The target is the ribonuclease VapC from Pseudomonadota.

Target sequence: MRYVDTSVLLAYLTPEAGSLAAETFMVSSGEPLAISSWTEVELLSALGVKIRTRQLSKVSAHDVVDTYSRIVSPHLHRIDVDDADHRQAVILLEGWRTTLRASDGLHLAIAAAHEATVFTFDRGMASAGAMLGIPVQLLA

Starting nanobody, numbered sequentially along the chain: QVQLQESGGGLVQPGGSLRLSCAASGDISNAVYMGWYRQSPGKQRELVATILRSGIPIHVYSVKGRFTISRENAKNAWYLQMNSLKPEDTGVYYCHAYFSDGTESWGQGTQVTVSS

A model of the two together, with the target as the first chain:
Amino acid sequence: MRYVDTSVLLAYLTPEAGSLAAETFMVSSGEPLAISSWTEVELLSALGVKIRTRQLSKVSAHDVVDTYSRIVSPHLHRIDVDDADHRQAVILLEGWRTTLRASDGLHLAIAAAHEATVFTFDRGMASAGAMLGIPVQLLA
Amino acid sequence: QVQLQESGGGLVQPGGSLRLSCAASGDISNAVYMGWYRQSPGKQRELVATILRSGIPIHVYSVKGRFTISRENAKNAWYLQMNSLKPEDTGVYYCHAYFSDGTESWGQGTQVTVSS
């Protein structure tokens, strides 16, 4: 199972430097692509940031949401987040050996519980995965 | 309501190319996304490619690198360039548009047949 980090999903749905790499990954053959309910929350939050920083109009953000729900998400395995995932994220952050933020710790906890490899543009998440023994692949 | 008409289908040998066109009866600049679906014999209609209002294309795995979707808002049209065609690409191809008011439009379909 391939767990798609929000950074990759955002680059797939909006114009970014990584958009070509994101498309290449999202359409590649292999194990099923997955996201979580946490990923969807972060997607909406990131669209809000793009609106406030004038990178995206509100109309275009609604277009992204419609496209995600009608075209993209039907082909993704959607993982529900539960309290066990939150407890595991606390364990992963304990000891302060990584630069993980809470949101990234939750992604790693979910992916580990489903034996998934995380795919991300975030170098900090990739480094944390290596240190914690959780498979994380950095996309370039 | 916007009406859609496909053209450019036909019979082609494996490895050949076709270009499908979809002509709309009205302005497509407000389409949220527009695309191409296909229905192979004995199968359900499936997405082939779509293009967002922003211009970002989405292609399914089986056509990635062989097919290219594009749009021309000034002509109320979008296109599917199909290269390196395979027998499994045989089917009826439908153009489709989804608009911001929640309405959708479908074309009548154009036949694509890939055989030696």
């Amino acid at each position: 199972m391939r767990y798609v980090d929000t950074s990759v999903l955002l680059a797939y749905l909006t114009p970014e430097a990584g958009s070509l790499a994101a498309e290449t990954f999202m359409v590649s053959s292999g194990e099923p692509l997955a996201i979580s309910s946490w990923t969807e929350v972060e997607l909406l939050s990131a669209l809000g940031v793009k609106i406030r920083t004038r990178q995206l109009s509100k109309v275009s953000a609604h277009d992204v949401v419609d496209t995600y729900s009608r075209i993209v998400s039907p082909h993704l395995h959607r993982i529900d987040v539960d309290d066990a995932d939150h407890r595991q994220a606390v364990i992963l952050l304990e000891g302060w050996r990584t630069t993980l933020r809470a949101s990234d710790g939750l992604h790693l906890a979910i992916a580990a519980a489903h034996e998934a490899t995380v795919f991300t543009f975030d170098r900090g998440m990739a480094s944390a995965g290596a240190m914690l023994g959780i498979p994380v692949q950095l996309l370039a | 309501q916007v009406q859609l008409q496909e053209s450019g289908g036909g019979l082609v040998q494996p490895g050949g190319s076709l270009r499908l066109s979809c002509a709309a009866s009205g302005d497509i600049s407000n389409a949220v996304y527009m695309g191409w679906y296909r229905q192979s014999p004995g199968k359900q209609r499936e997405l082939v490619a779509t293009i967002l209002r922003s211009g970002i294309p989405i292609h399914v795995y089986s056509v990635k690198g062989r097919f290219t979707i594009s749009r021309e808002n000034a002509k109320n049209a979008w296109y599917l360039q199909m290269n390196s065609l395979k027998p499994e690409d045989t089917g009826v191809y439908y153009c489709h548009a989804y608009f911001s008011d929640g309405t959708e439009s479908w074309g009548q379909g154009t036949q694509v047949t890939v055989s030696s």

All structures and binding effects described here were computed, not measured.

## Step 1: S100R

The first substitution put a long, positively charged arginine at Ser100 in the binder's CDR3. The starting design, our first reference, could not be placed reliably on the target, so serine had no known partners. The variant ranked worse. Its placement was also uncertain, leaving no contacts to explain the result.

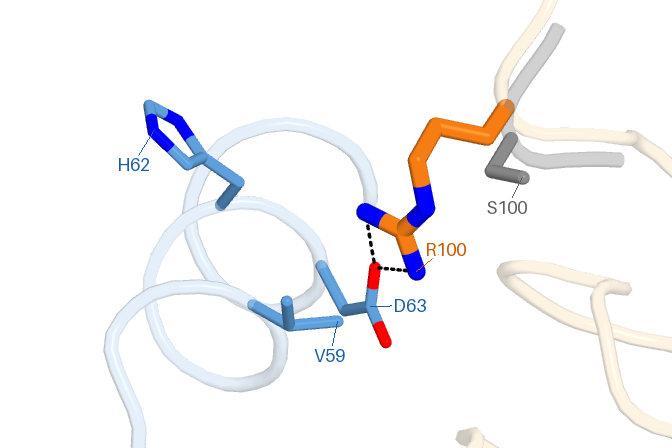
S100R with target Val59, His62 and Asp63; close-ups show the old side chain in gray, the new in orange and target residues in blue. Only one of the repeated predictions is pictured each time, with dashes for its possible hydrogen bonds; only those that persist from model to model count as bonds in the text.

## Step 2: V32P, L52Y, I58N, Y98I

These substitutions spanned the binder's CDR1 (Val32), CDR2 (Leu52, Ile58) and CDR3 (Tyr98), all without assignable contacts. The combination scored below the reference. No dependable pose emerged, and the loss cannot be pinned on any one change.

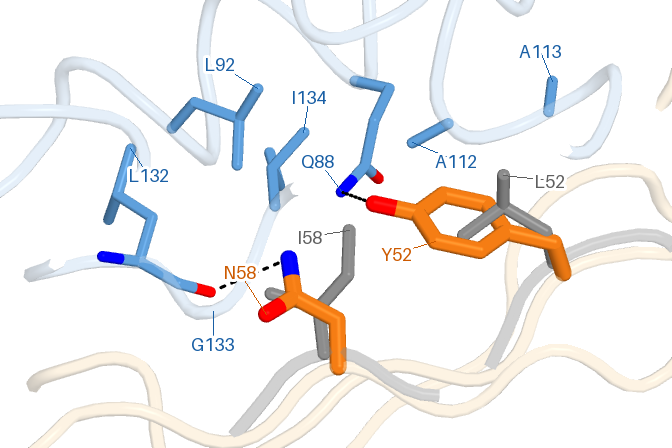
I58N and L52Y with target Gln88, Leu92 and Ile134, the old binder overlaid on the new pose.

## Step 3: Y33K, L52T, I56F, P57K

Lysines replaced the binder's Tyr33 in CDR1 and Pro57 in CDR2, while Leu52 became smaller and Ile56 aromatic. None had established partners. The set was predicted to destabilize the complex, and the binding site remained unresolved.

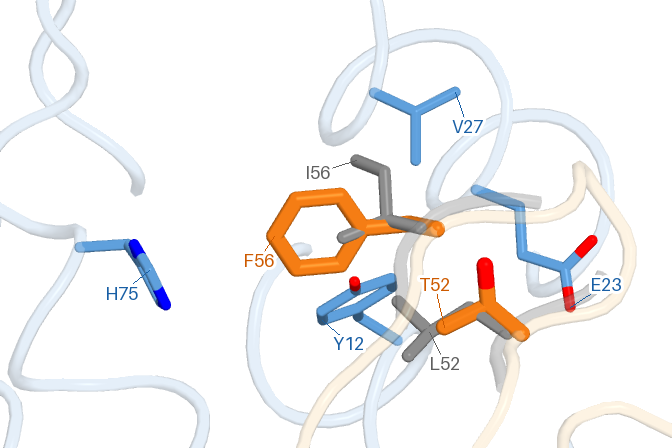
I56F and L52T with target Tyr12, Glu23, Val27 and His75, the old binder overlaid on the new pose.

## Step 4: V32L

The binder's Val32, its contacts unknown, was lengthened to leucine. This was inferior by the score. The extra hydrophobic carbon brought no convincing pose.

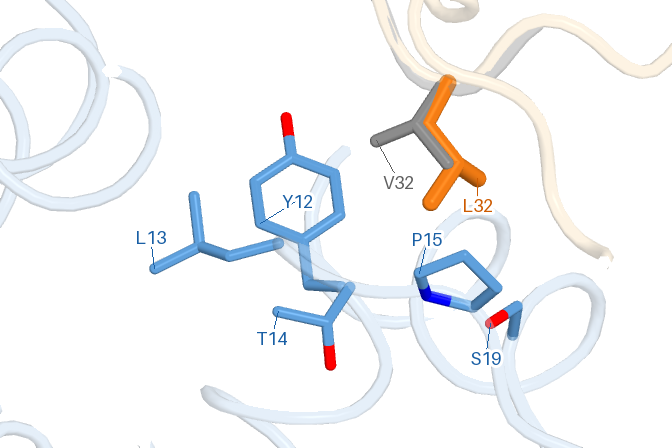
V32L with target Tyr12, Leu13, Thr14 and Pro15, the old binder overlaid on the new pose.

## Step 5: Y33I, R53P, I56L, I58T

This step removed the binder's Tyr33 ring and Arg53 charge and reshaped Ile56 and Ile58, none with defined contacts. It ranked worse. Proline may have constrained CDR2, but the model was too uncertain to tell.

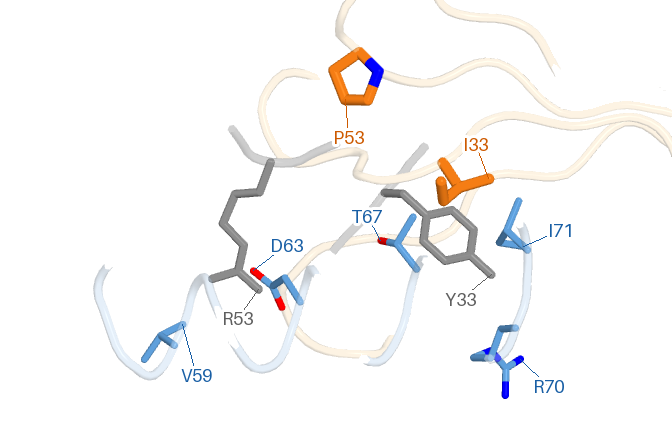
Y33I and R53P with target Val59, Asp63, Thr67, Arg70 and Ile71.

## Step 6: R53K

Lysine kept the positive charge of the binder's Arg53, whose partners were undetermined, while offering fewer hydrogen-bond donors. The design scored below the reference. Its pose could not be trusted, though charge alone apparently did not reproduce arginine's contribution.

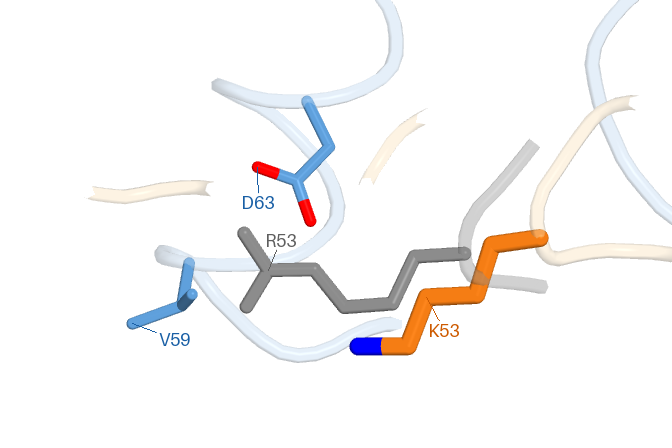
R53K with target Val59 and Asp63.

## Step 7: V32Y

A large aromatic tyrosine took the place of the binder's Val32, still without a known partner. The prediction was a less stable complex, with no settled interface to show why.

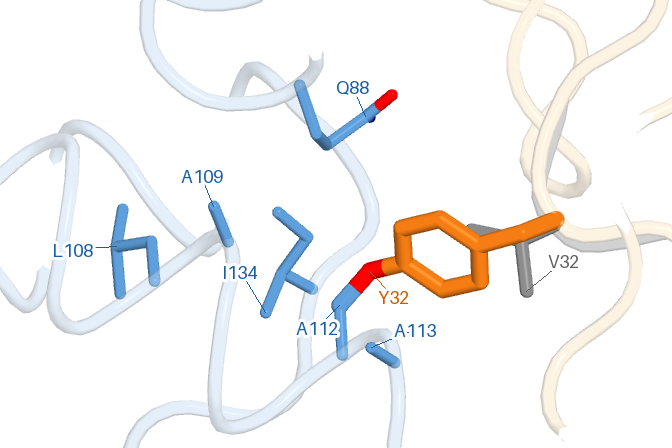
V32Y with target Gln88, Leu108 and Ile134, the old binder overlaid on the new pose.

## Step 8: L52H

Histidine introduced a polar ring at the binder's Leu52, whose surroundings on the target were undefined. The reference stayed ahead by the score. Histidine's own contacts were no clearer.

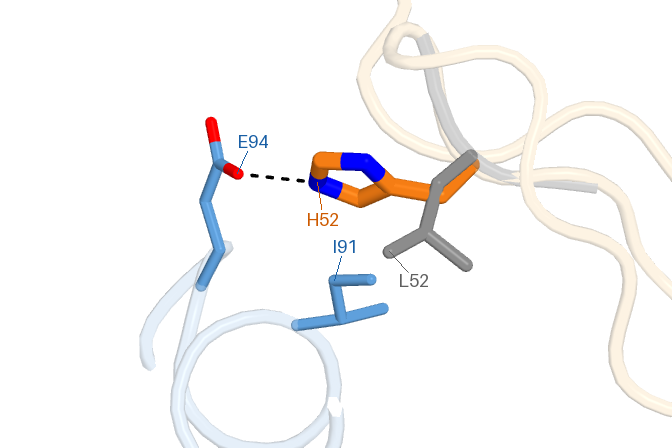
L52H with target Ile91 and Glu94, the old binder overlaid on the new pose.

## Step 9: I58R

The binder's hydrophobic Ile58, with no contacts to go on, became a charged arginine. The variant ranked worse. Losing a nonpolar surface could have mattered, but no reliable pose supported that reading.

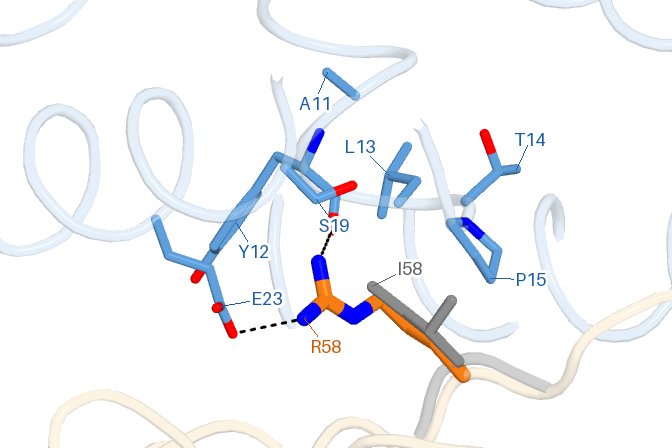
I58R with target Tyr12, Leu13 and Glu23, the old binder overlaid on the new pose.

## Step 10: V32N

Asparagine offered a small polar amide in place of the binder's Val32, which had no identified neighbors on the target. It proved inferior by the score, and the nanobody's position stayed ambiguous.

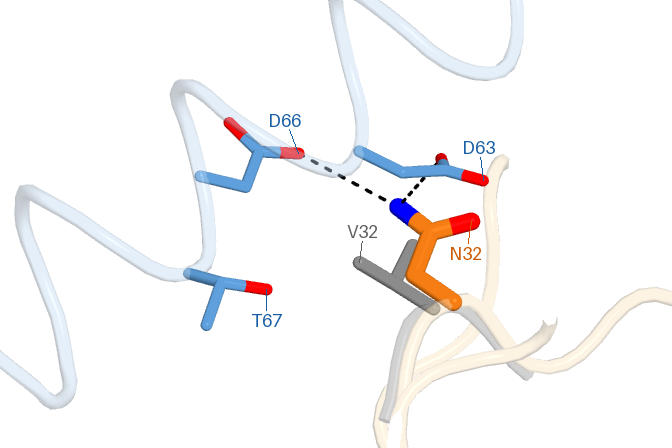
V32N with target Asp63, Asp66 and Thr67.

## Step 11: Y33K

This substitution from step 3 was now made alone, exchanging the binder's Tyr33, of unknown contacts, for a flexible cation. It was predicted to destabilize the complex. The ring may have been useful, although neither design could be docked with confidence.

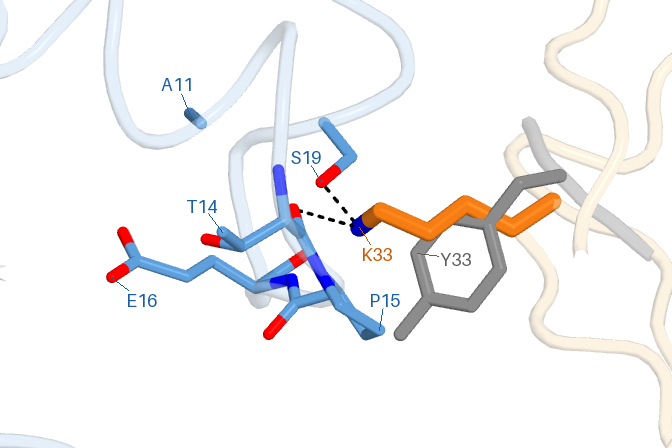
Y33K with target Thr14, Pro15 and Glu16, the old binder overlaid on the new pose.

## Step 12: V32E

Glutamate brought a negative charge to the binder's position 32, where valine had no mapped contacts. It scored below the reference, again without a credible pose.

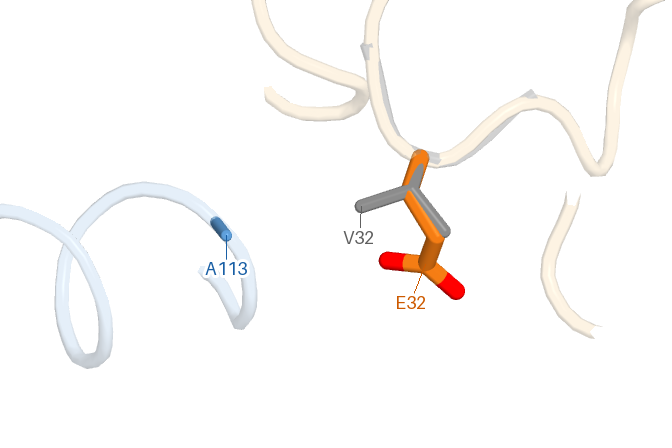
V32E with target Ala113, the old binder overlaid on the new pose.

## Step 13: V32I

Isoleucine added one carbon to the binder's Val32, partners still unknown, and kept its branching. Even this ranked worse, with the interface unresolved. Every replacement tried here was larger than valine or, like proline, constrained the backbone, which might suggest limited tolerance at this position.

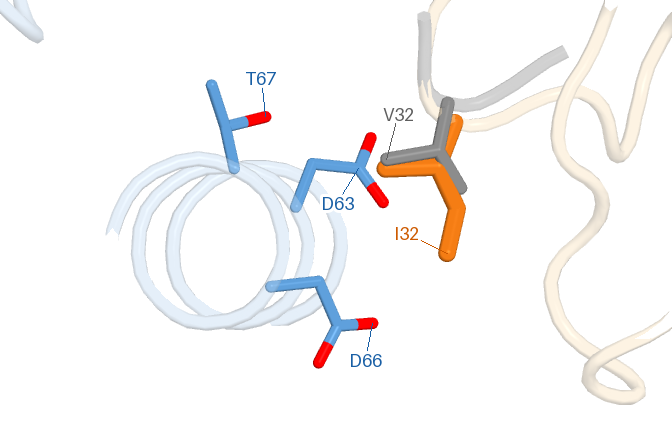
V32I with target Asp63, Asp66 and Thr67.

## Step 14: Y98Q

Glutamine retained hydrogen bonding but removed the ring of the binder's Tyr98, whose contacts were undefined. The result was inferior by the score, and the uncertain model offered no explanation.

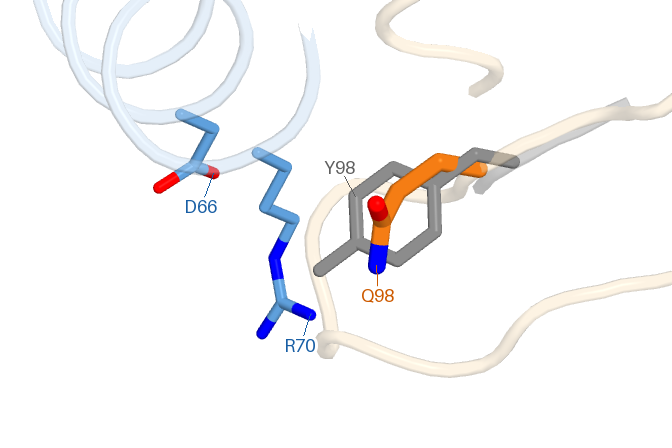
Y98Q with target Asp66 and Arg70.

## Step 15: L52M

The binder's Leu52, without assignable contacts, became methionine, also hydrophobic but unbranched. This design ranked far better and became the reference.

The nanobody now had a well-defined pose, with Met52 resting against Asp63, Val64 and Thr67 on a target helix. A slender, flexible chain can follow a helix surface, reaching a valine and the carbon portions of polar neighbors. That probably suited this spot better than leucine's fork or histidine's polar ring. Tyrosine and threonine had been tried here only alongside other changes, so they said less.

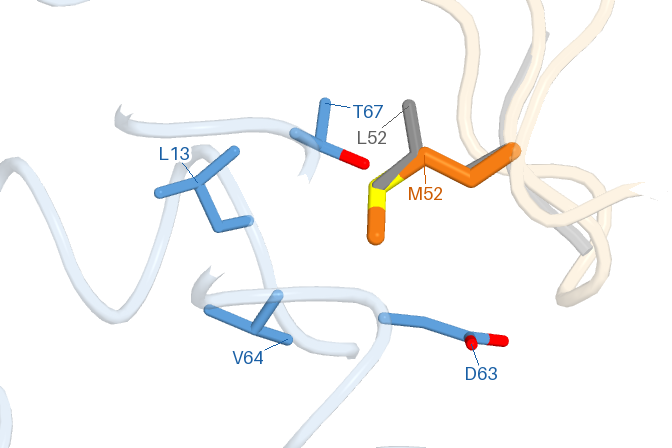
L52M with target Leu13, Asp63, Val64 and Thr67.

## Step 16: M34T, S54L, I56M, S100R

These substitutions were made on the Met52 design. The binder's Met34 (CDR1), Ser54 (CDR2) and Ser100 (CDR3) had no consistent contact with the target, while its Ile56 lay against the target's Thr14 and Pro15. Together they were predicted to stabilize the complex, and all were carried forward.

Leu54 now packed against target Pro15, and Met56 covered target Leu13 as well as Thr14 and Pro15. Arg100 leaned on target Val59 and formed a salt bridge with Asp63. Thr34 made no lasting contact. Elsewhere, the binder's Met52 reached target Leu13, its Lys64 met target Glu23, and its His59 backbone hydrogen-bonded to that glutamate. Binder Thr50 lost target Ile71, and binder Tyr98 lost target Asp66.

Broader hydrophobic coverage and the new charge pair are plausible reasons, but no single substitution can take the credit. S100R alone had ranked worse in step 1, so any benefit from it presumably depended on Met52 or the accompanying changes.

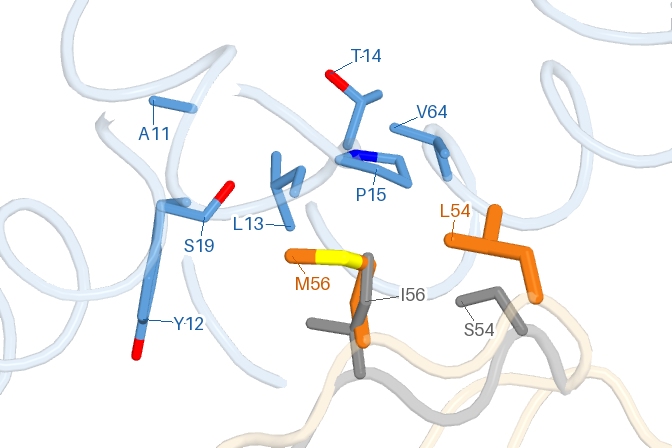
I56M and S54L with target Tyr12, Leu13, Thr14, Pro15 and Val64.

## Step 17: P57K

The binder's Pro57 in CDR2, which only grazed target Glu23, became lysine. The variant scored above the reference and replaced it.

Lys57 merely brushed target Tyr12 and Glu23, forming no salt bridge. Binder Thr50 regained target Ile71, while the binder's His59 and Lys64 lost their contacts with Glu23 and its Tyr61 left target Val27. These shifts do not clearly explain the gain. Removing proline may have let the loop settle, or lysine may have benefited from the nearby negative charge. The same substitution had belonged to the lower-ranked set in step 3, with different companions and without Met52.

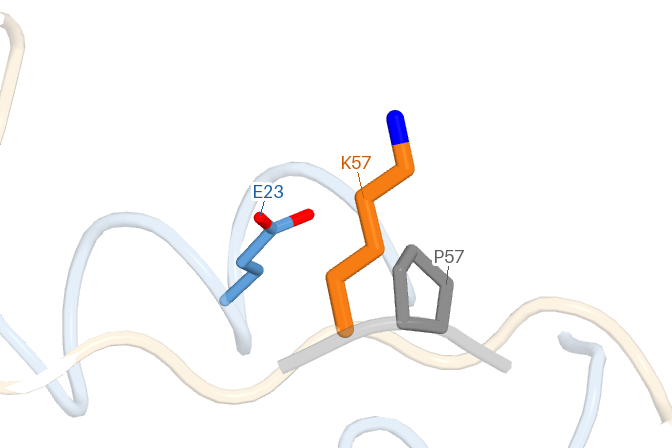
P57K with target Glu23.

## The resulting design

The best design carried M34T, L52M, S54L, I56M, P57K and S100R. It ranked far better than the start and had a confidently predicted interface.

Final sequence: QVQLQESGGGLVQPGGSLRLSCAASGDISNAVYTGWYRQSPGKQRELVATIMRLGMKIHVYSVKGRFTISRENAKNAWYLQMNSLKPEDTGVYYCHAYFRDGTESWGQGTQVTVSS

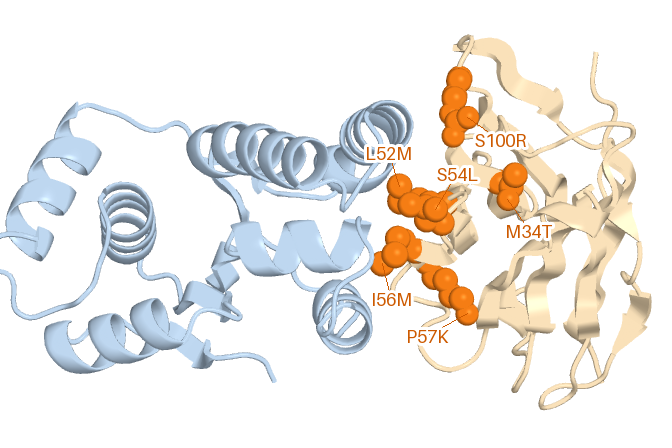
The final complex, with the target in pale blue, the binder in pale orange and side chains differing from the start as orange spheres.

## What the predictions favor against VapC

The predictions favor a largely hydrophobic CDR2. The best-supported choice is flexible, unbranched methionine at binder position 52, against target Leu13, Val64 and Thr67. Binder Leu54 and Met56 extend this nonpolar cover over the target's Leu13 to Pro15 stretch. Binder Ile58 meets target Tyr12 and Ile71, and binder Thr50 also touches Ile71. At position 57, lysine was preferred to proline despite little direct contact.

Along the target helix bearing Asp63 and Arg70, the model pairs opposite charges: binder Arg100 with Asp63, and binder Glu104 with Arg70. The binder's Tyr33 and Tyr98 both pack against Arg70, with Tyr33 also hydrogen-bonding to it and covering target Thr67 and Ile71. The binder's small Val32 sits against Asp63, and its Arg53 hydrogen-bonds to target Ser60. Framework Tyr61 and Lys64 rest on the target's Val27 to Gly30 segment.

The changes to avoid are enlarging Val32, putting histidine at 52, exchanging Tyr33 or Arg53 for lysine, placing arginine at 58, and replacing Tyr98 with glutamine. Each ranked worse only in the starting design, which lacked a reliable pose, so these cautions are tentative.